The binder covered a surface of a bacterial YafQ family toxin, from a type II toxin-antitoxin system, where helices lie beside the edge of a β-sheet. Aromatic and aliphatic side chains formed a hydrophobic patch there, bordered by lysines, arginines and an aspartate.

Target sequence: MMKIRFKKSFWKYYAKLTSKQRKAVDRAIVIFRKDPFSPKLRNHSLRGKLSDERSIVAGYDLRIIFREEGGYCLVIMITVGTHDEVYK

Starting nanobody (VHH): DVQLVESGGGLVQPGGSLRLSCAYSGSIDIAVVMDWYRQAPGKERELVAGIFLYDEDDADSTNYADSVKGRFTISRDSAKNTVYLQMNSLKPEDTAVYYCNARSRLFALKPNYWGQGTQVTVSS

Predicted structure:
């Protein structure tokens, strides 16, 4: 069973989201728990110096950055934000 | 579904100690917060202590009601699927039914699970 853990940084940015944005993020996490490779999520690796981090779509301009261990046995949700905020 | 079962209550003298256990079964939802509440006769249910999990590199986040700070400690044993409330220096005013609660920290996920409660009585 997949364990999902959250960094303090995730909660910091999550608290700044609007109610609608939080609902979209929550829905993406529910989809992710069922199937992290659901086409709706567009799960992909980040390029460059963040090579062990991955991204999923979590709403209109929103992304969650995460890493996984042991073939998704453990997932660490690192941060959430707009495309420009998370890809800087 | 999740079931929560409290144990460890009983009769104890003032100044004594008890350890409550909350065993949980099933899949607890994402971003779990585990709380202990208590309710004395004729009073509203009040939060006693809570714990939620972060990344393993961060310490668990705990919080306590002012009336129990320094006397009660909440902890978790993930291998046993159990949350504990260590209660030291017990006072008659700690007499109550103690309830375990599990909830999600995610805004839109709202299953909120309660145990049946365990009686703690502090009496000379």
């Amino acid at each position: 069973m997949m364990k999902i853990r959250f960094k303090k940084s995730f909660w910091k940015y999550y608290a700044k989201l609007t109610s609608k944005q939080r609902k979209a993020v929550d829905r993406a996490i529910v989809i992710f728990r069922k199937d992290p490779f659901s086409p709706k999520l567009r799960n992909h690796s980040l390029r460059g110096k963040l090579s062990d981090e991955r991204s999923i779509v979590a709403g209109y301009d929103l992304r969650i950055i995460f890493r996984e261990e042991g073939g998704y046995c453990l997932v660490i949700m690192i941060t959430v934000g707009t495309h420009d905020e998370v890809y800087k | 579904d999740v079931q929560l079962v409290e144990s460890g209550g009983g009769l104890v003298q003032p100044g004594g100690s008890l350890r409550l256990s909350c065993a949980y079964s099933g899949s607890i939802d994402i971003a779990v917060v585990m709380d202990w509440y208590r309710q004395a006769p004729g009073k509203e249910r009040e939060l006693v202590a809570g714990i939620f999990l972060y990344d393993e590199d961060d310490a668990d986040s705990t919080n306590y009601a002012d009336s129990v700070k320094g006397r009660f400690t909440i902890s978790r044993d993930s291998a046993k699927n159990t949350v504990y409330l260590q209660m030291n220096s017990l006072k008659p005013e700690d007499t109550a039914v103690y309830y375990c609660n599990a909830r999600s920290r995610l805004f839109a996920l709202k299953p909120n699970y309660w145990g049946q409660g365990t009686q703690v009585t502090v009496s000379s």

All structures and binding effects described here were predicted, and none was measured. Numbering runs sequentially along each chain and follows no antibody scheme.

At the start, binder CDR3 residues 105 to 109 lay across the helices, with Leu106 among target Trp11, Tyr14, Asp26 and Ile29. In CDR1, binder Ile30 and Ala31 rested against target Phe6.

## Variant 1: position 56

The mutation p.Glu56Pro replaced a CDR2 glutamate that had no lasting contact with the target. It was computed to be unfavorable, and the starting design stayed. The variant could not be placed reliably on the target. Proline restricts the backbone and may have distorted the loop in this sequence context.

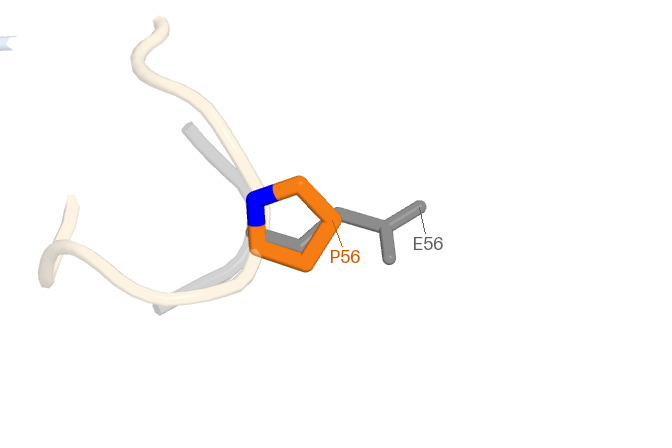
Close-up of p.Glu56Pro, with the old side chain gray and the new one orange; target residues, blue in close-ups, are too distant to appear here. Only one of the repeated predictions is pictured each time, with dashes for its possible hydrogen bonds; the text follows the consensus of the predictions, so the two can differ.

## Variant 2: positions 53, 55, 58 and 106

This variant combined p.Leu53Phe, p.Asp55Phe, p.Asp58Arg and p.Leu106Phe. Binder Leu53 had grazed target Arg5, Asp55 had grazed Arg5 and Phe6, Asp58 had no regular partner, and Leu106 had filled the hydrophobic patch. Computed to be strongly unfavorable, the set was dropped. No dependable binding arrangement emerged. Crowding by the rings, or an arginine facing a basic surface, could have contributed.

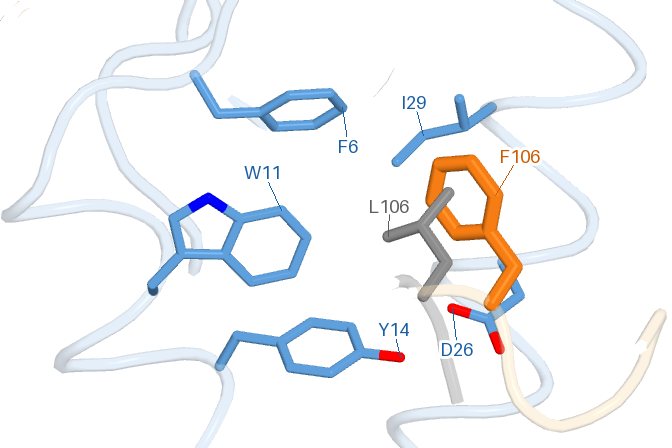
The mutation p.Leu106Phe among target Phe6, Trp11, Tyr14, Asp26 and Ile29.

## Variant 3: position 55

Here p.Asp55Phe came alone, replacing the aspartate that brushed target Arg5 and Phe6. The change was computed to be unfavorable and was not kept. The binder's placement was again uncertain, perhaps because a ring was too large beside the target strand. The milder loss suggested that the other mutations in variant 2 had added a cost.

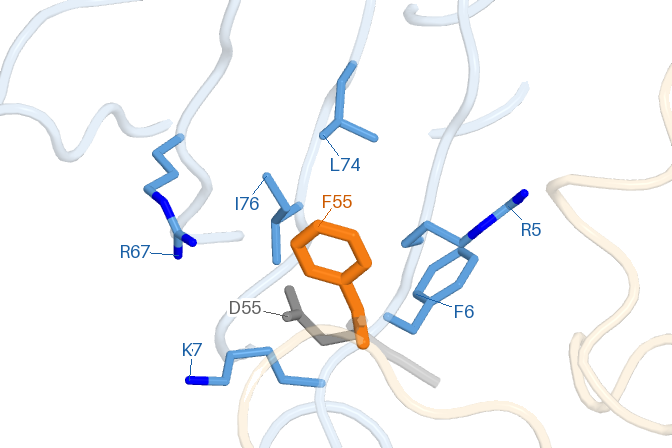
The mutation p.Asp55Phe near target Arg5, Phe6, Lys7 and Ile76.

## Variant 4: positions 52, 55 and 108

The mutations were p.Phe52Glu, p.Asp55Ser and p.Ala108Ser. Binder Phe52 had no consistent partner, Asp55 had skimmed target Arg5 and Phe6, and Ala108 had rested on target Lys23 and Asp26, hydrogen bonding to the latter through its backbone. The combination was computed to be favorable and became the best design so far.

Binder Ser108 kept the backbone bond and added a side-chain hydrogen bond to target Asp26, though packing against Lys23 lapsed. Ser55 still touched the strand only lightly, Glu52 had no partner, and binder Ile30 lost target Phe6. A hydroxyl donating to a carboxylate was a plausible source of the gain, but was not tested separately.

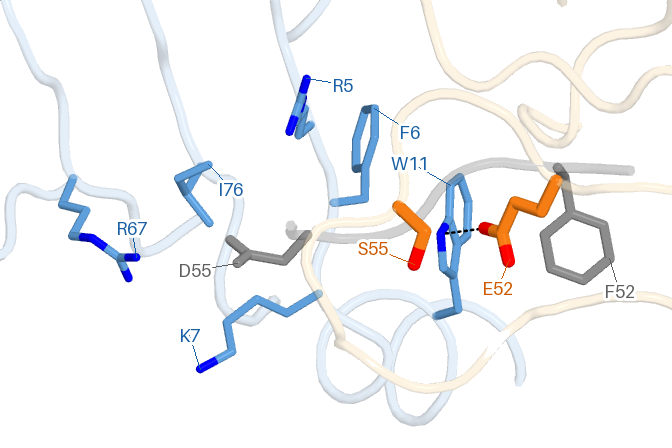
The mutations p.Asp55Ser and p.Phe52Glu with target Arg5, Phe6, Lys7 and Trp11.

## Variant 5: positions 55 and 105

With p.Ser55Phe and p.Arg105Tyr, rings replaced the serine near target Arg5 and Phe6 and the arginine lying against target Trp11. The pair was computed to be highly unfavorable and was discarded. Its contacts could not be assigned with confidence. As in variant 3, phenylalanine at 55 may have lacked room, although the tyrosine's share was unknown.

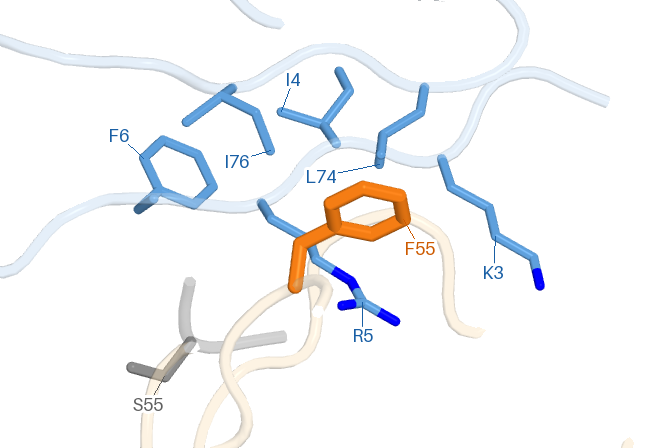
The mutation p.Ser55Phe, overlaid on the earlier design's pose, near target Arg5, Phe6, Leu74 and Ile76.

## Variant 6: positions 32 and 56

Next, p.Val32Asn accompanied p.Glu56Pro. Binder Val32 had no stable contact, while Glu56 by now grazed target Arg67 and Ile76. This pair was computed to be favorable, and both mutations were carried forward.

Binder Asn32 settled against target Trp11, and Pro56 lightly met target Leu74 and Ile76. Binder Ser55 gained packing with target Lys7, and Leu106 with target Phe6, although binder Arg76 approached the similarly charged target Arg5. Proline had been unfavorable in variant 1, so either its rigidity suited a loop now containing Ser55, or Asn32 outweighed its cost.

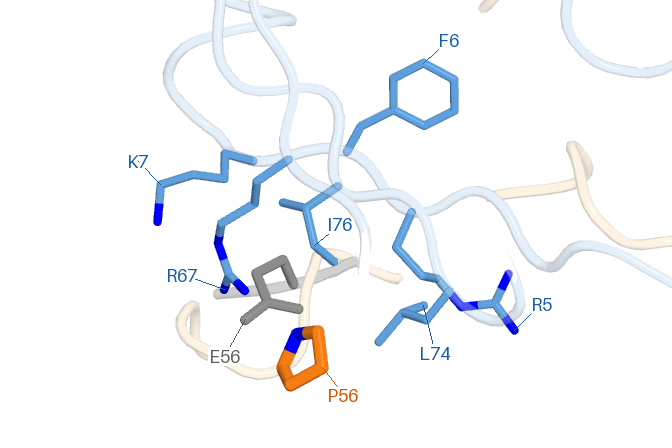
The mutation p.Glu56Pro beside target Arg5, Arg67, Leu74 and Ile76.

## Variant 7: positions 55, 57 and 58

CDR2 received p.Ser55Asp, p.Asp57Gly and p.Asp58Glu. Binder Ser55 had shared a backbone-to-backbone hydrogen bond with target Phe6 and lain against Lys7 and Ile76. Asp57 had formed a salt bridge with target Arg67, and Asp58 with target Lys7, while also touching Lys8 and bonding to its backbone.

The result was computed to be unfavorable and was set aside. Asp55 kept the packing but lost the backbone bond, Gly57 lost the salt bridge, and Glu58 preserved its predecessor's interactions. That pointed toward positions 55 and 57.

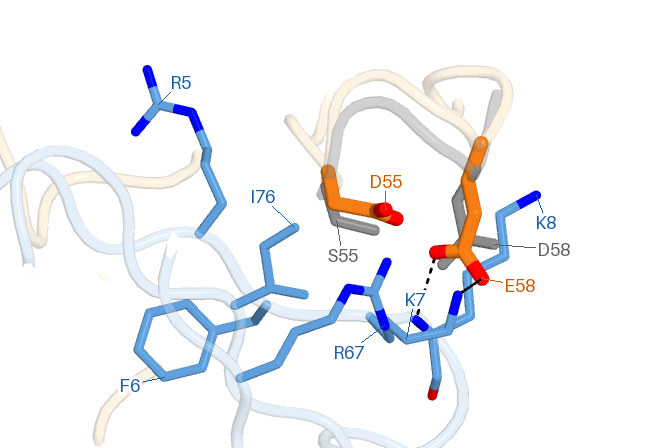
The mutations p.Ser55Asp and p.Asp58Glu with target Phe6, Lys7, Lys8 and Ile76.

## Variant 8: positions 30, 32 and 107

This variant carried p.Ile30Phe, p.Asn32Val and p.Phe107Pro. Binder Ile30 had contacted target Arg33, and Asn32 target Trp11. Phe107 had covered target Tyr14, Ser19, Arg22 and Lys23, its backbone hydrogen bonding to Tyr14 and Asp26. The mutations were computed to be unfavorable, and none was retained.

Phe30 additionally reached target Ile4, Val32 lost Trp11, and Pro107 kept only packing against Tyr14. The salt bridge from binder Asp58 to target Lys7 also disappeared. Proline has no amide hydrogen to donate, which probably helped undo the backbone bonds at 107.

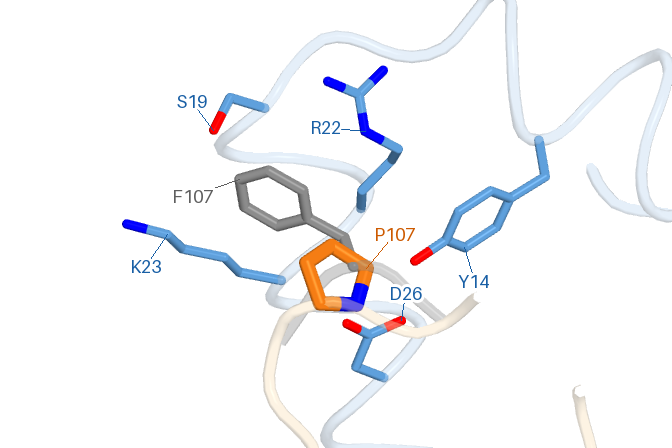
The mutation p.Phe107Pro beside target Tyr14, Arg22, Lys23 and Asp26.

## Variant 9: positions 27, 55 and 105

The mutations p.Ser27Asn, p.Ser55Lys and p.Arg105Lys altered a serine grazing target Met1 and Arg33, the serine bonded to target Phe6, and the arginine on target Trp11. They were computed to be unfavorable, leaving the best design so far unchanged. Asn27 and Lys105 kept the earlier contacts, but Lys55 only brushed Phe6, and binder Asp57 and Asp58 lost their salt bridges. A long cation probably pushed CDR2 away from this basic region.

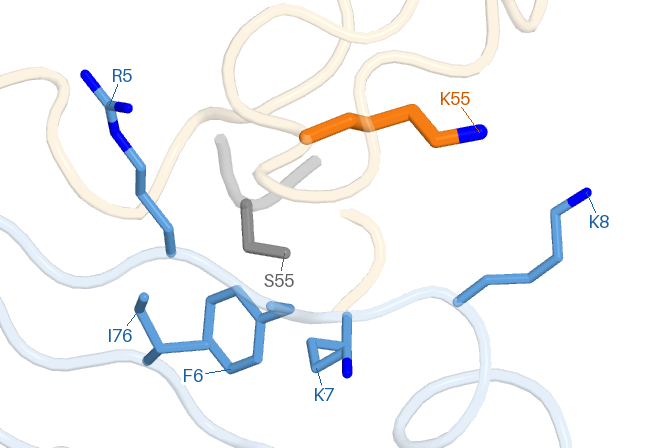
The mutation p.Ser55Lys near target Arg5, Phe6, Lys7 and Lys8.

## Variant 10: position 58

On its own, p.Asp58Glu lengthened the acid that paired with target Lys7 and bonded to the Lys8 backbone. It was computed to be favorable and joined the best design so far.

Glu58 maintained those interactions and added packing against Lys7. Binder Asp57 switched its salt bridge from target Arg67 to Lys7, while binder Ser27 and Asp29 reached target Met1 and Lys3. The extra methylene probably let the side chain lie along the lysine while keeping its carboxylate engaged.

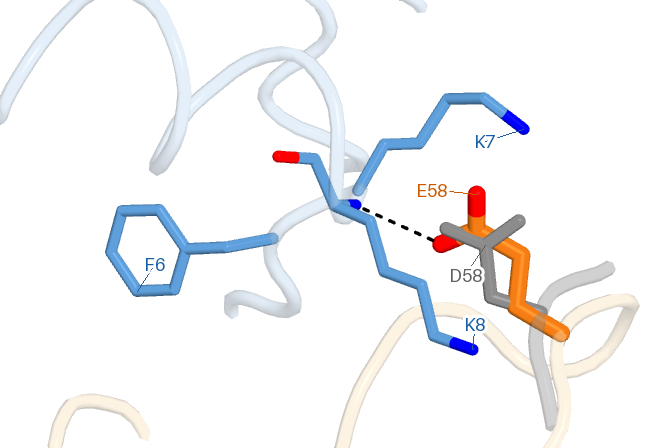
The mutation p.Asp58Glu with target Phe6, Lys7 and Lys8.

## Variant 11: positions 58 and 106

Here p.Glu58Thr removed the acid engaging target Lys7 and Lys8, and p.Leu106Phe enlarged the leucine among target Phe6, Trp11, Tyr14, Asp26 and Ile29. The variant was rejected after being computed to be very unfavorable. No trustworthy complex was obtained, so lost charge pairing and an overfilled pocket both remained conjectures.

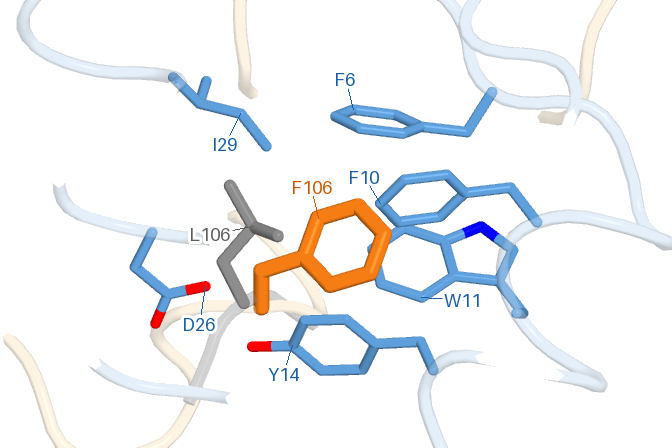
The mutation p.Leu106Phe, superimposed on the earlier design's pose, among target Phe6, Phe10, Trp11 and Tyr14.

## Variant 12: position 59

The mutation p.Ala59Trp replaced an alanine whose backbone hydrogen bonded to target Lys8. This single change was computed to be strongly unfavorable, and alanine stayed. Trp59 found no lasting partner. Binder Ser55 lost target Ile76, and binder Asp29 lost target Lys3 and Arg33, although CDR1 gained packing on target Phe6 and Trp11. Such distant changes suggested that the bulky indole shifted how the whole binder sat.

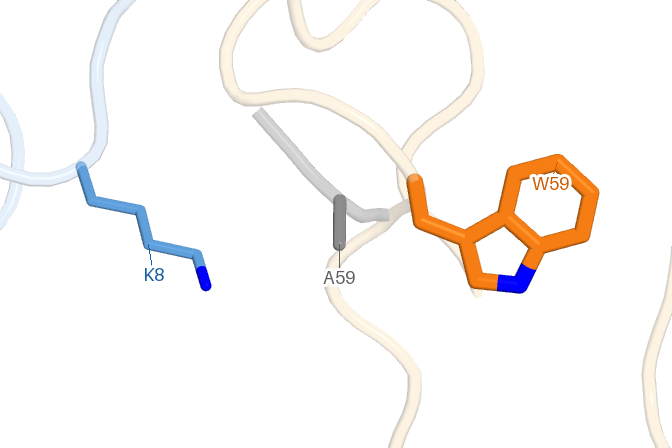
The mutation p.Ala59Trp near target Lys8.

## Variant 13: positions 32, 55, 58 and 108

Starting residues returned through p.Asn32Val, p.Ser55Asp, p.Glu58Asp and p.Ser108Ala. Binder Asn32 had by now only grazed target Trp11, while Ser55, Glu58 and Ser108 had bonded to target Phe6, Lys7 with Lys8, and Asp26, respectively. The reversal was computed to be highly unfavorable and was abandoned.

Val32 lost contact, Asp55 kept only target Ile76, Asp58 scarcely reached the lysines, and Ala108 lacked the side-chain bond. Binder Asp57 also lost its salt bridge. These polar interactions appeared to matter collectively.

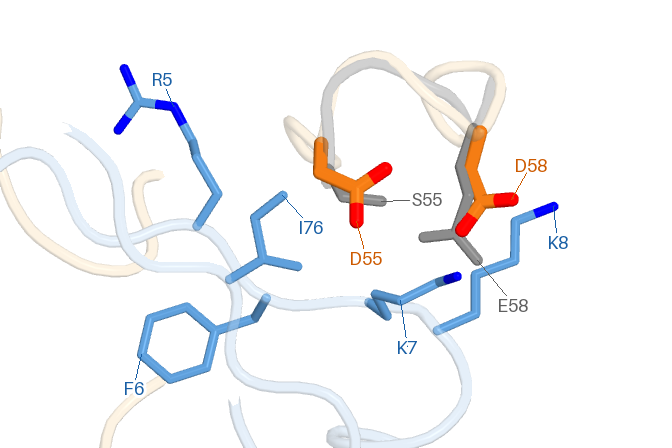
The mutations p.Ser55Asp and p.Glu58Asp with target Phe6, Lys7, Lys8 and Ile76.

## Variant 14: positions 54 and 105

Both p.Tyr54Arg and p.Arg105Tyr changed residues resting on target Trp11, with Tyr54 also contacting target Lys8. Computed to be unfavorable, the exchange was not adopted. Tyr105 still met Trp11, but Arg54 lost it and placed positive charge against Lys8. Binder Glu58 and Ala59 lost contacts with that lysine, and Leu106 with target Phe6. Repulsion was a likely contributor.

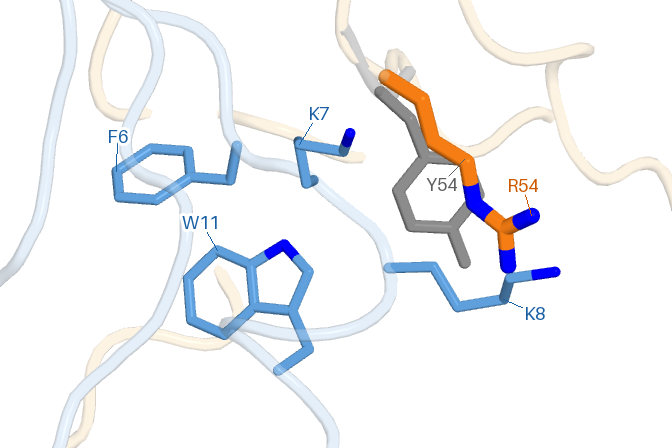
The mutation p.Tyr54Arg beside target Lys7, Lys8 and Trp11.

## Variant 15: positions 58 and 59

The mutations p.Glu58Tyr and p.Ala59Leu replaced the acid paired with target Lys7 and the alanine bonded to target Lys8. Together they were computed to be strongly unfavorable, and neither was kept. Tyr58 merely brushed Lys8, and Leu59 had no regular contact. Large neutral side chains apparently could not substitute for an acid with a small neighbor.

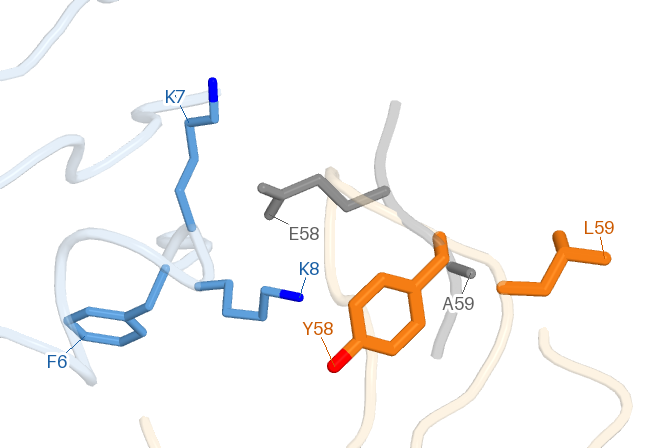
The mutations p.Glu58Tyr and p.Ala59Leu near target Phe6, Lys7 and Lys8.

## Variant 16: position 30

In CDR1, p.Ile30Leu altered a residue loosely touching target Ile4, Ile29 and Arg33. Its effect was computed to be about neutral, so isoleucine remained. Leu30 packed against Ile4, seemingly an even trade between similar hydrophobic side chains.

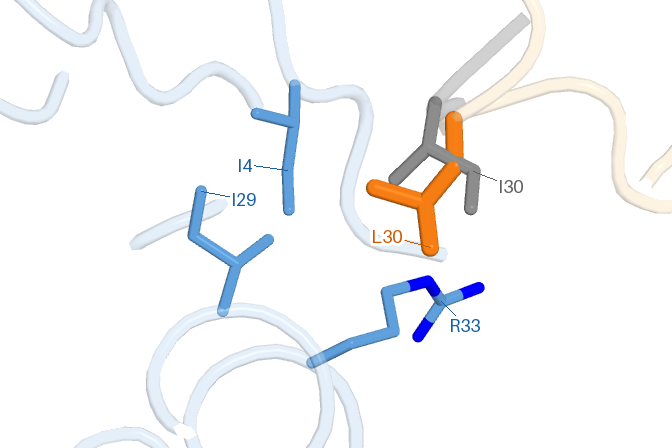
The mutation p.Ile30Leu with target Ile4, Ile29 and Arg33.

## Variant 17: positions 30, 31, 107 and 111

This variant joined p.Ile30Leu with p.Ala31Leu, p.Phe107Ser and p.Pro111Leu. Binder Ile30 had the same loose contacts, Ala31 and Pro111 had no steady partners, and Phe107 had lain on the helices with backbone bonds to target Tyr14 and Asp26. The set was computed to be favorable and was kept.

Leu30 met target Ile4 and Arg33. Ser107 gave up the ring's packing but preserved the backbone bonds, suggesting, alongside variant 8, that those mattered more. Binder Ser108 gained target Lys23, while binder Ser27, Asp29 and Ala59 lost contacts with target Met1, Lys3 and Lys8, respectively. Leu31 and Leu111 had no lasting partners, and the contacts did not fully explain the gain.

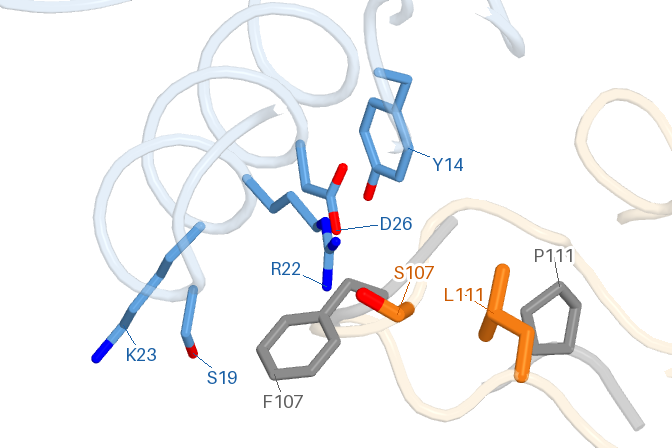
The mutations p.Phe107Ser and p.Pro111Leu with target Tyr14, Arg22, Lys23 and Asp26.

## What the target wants from a binder

Variant 17 was the best design overall, computed to be far more favorable than the start, with a confidently predicted interface. It carried p.Ile30Leu, p.Ala31Leu, p.Val32Asn, p.Phe52Glu, p.Asp55Ser, p.Glu56Pro, p.Asp58Glu, p.Phe107Ser, p.Ala108Ser and p.Pro111Leu.

Final sequence: DVQLVESGGGLVQPGGSLRLSCAYSGSIDLLNVMDWYRQAPGKERELVAGIELYSPDEADSTNYADSVKGRFTISRDSAKNTVYLQMNSLKPEDTAVYYCNARSRLSSLKLNYWGQGTQVTVSS

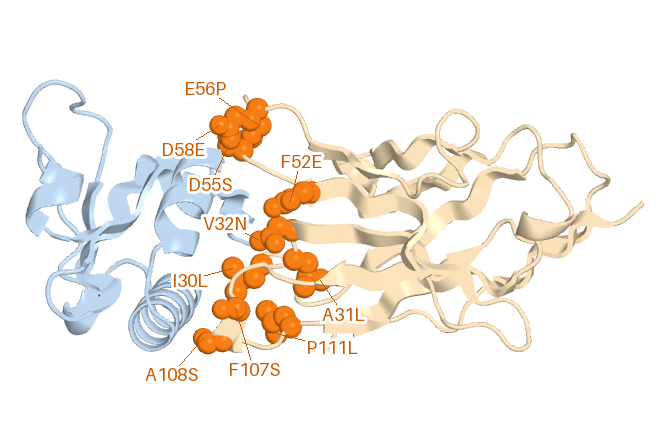
The final complex, with the target pale blue, the binder pale orange and side chains that differ from the start as orange spheres.

On the helices, the predictions favored binder Leu106 in the hydrophobic patch, Tyr54 and Arg105 against target Trp11, and Leu109 against target Val30. Target Asp26 was best served by a backbone able to donate hydrogen bonds at 107 and a small hydroxyl side chain at 108. In CDR1, an aliphatic residue at 30 and binder Asp29 met target Arg33.

Along the strand, they favored a small, neutral Ser55 bonded to the target Phe6 backbone, with Pro56 accepted in that setting. Acids at 57 and 58 complemented target Lys7, and glutamate at 58 was the only gain isolated by a single mutation.

The predictions argued against bulk or charge at 55 and large residues at 59. On weaker evidence, from combined mutations only, they also disfavored arginine at 54, loss of either acid at 57 or 58, phenylalanine at 106 and proline at 107.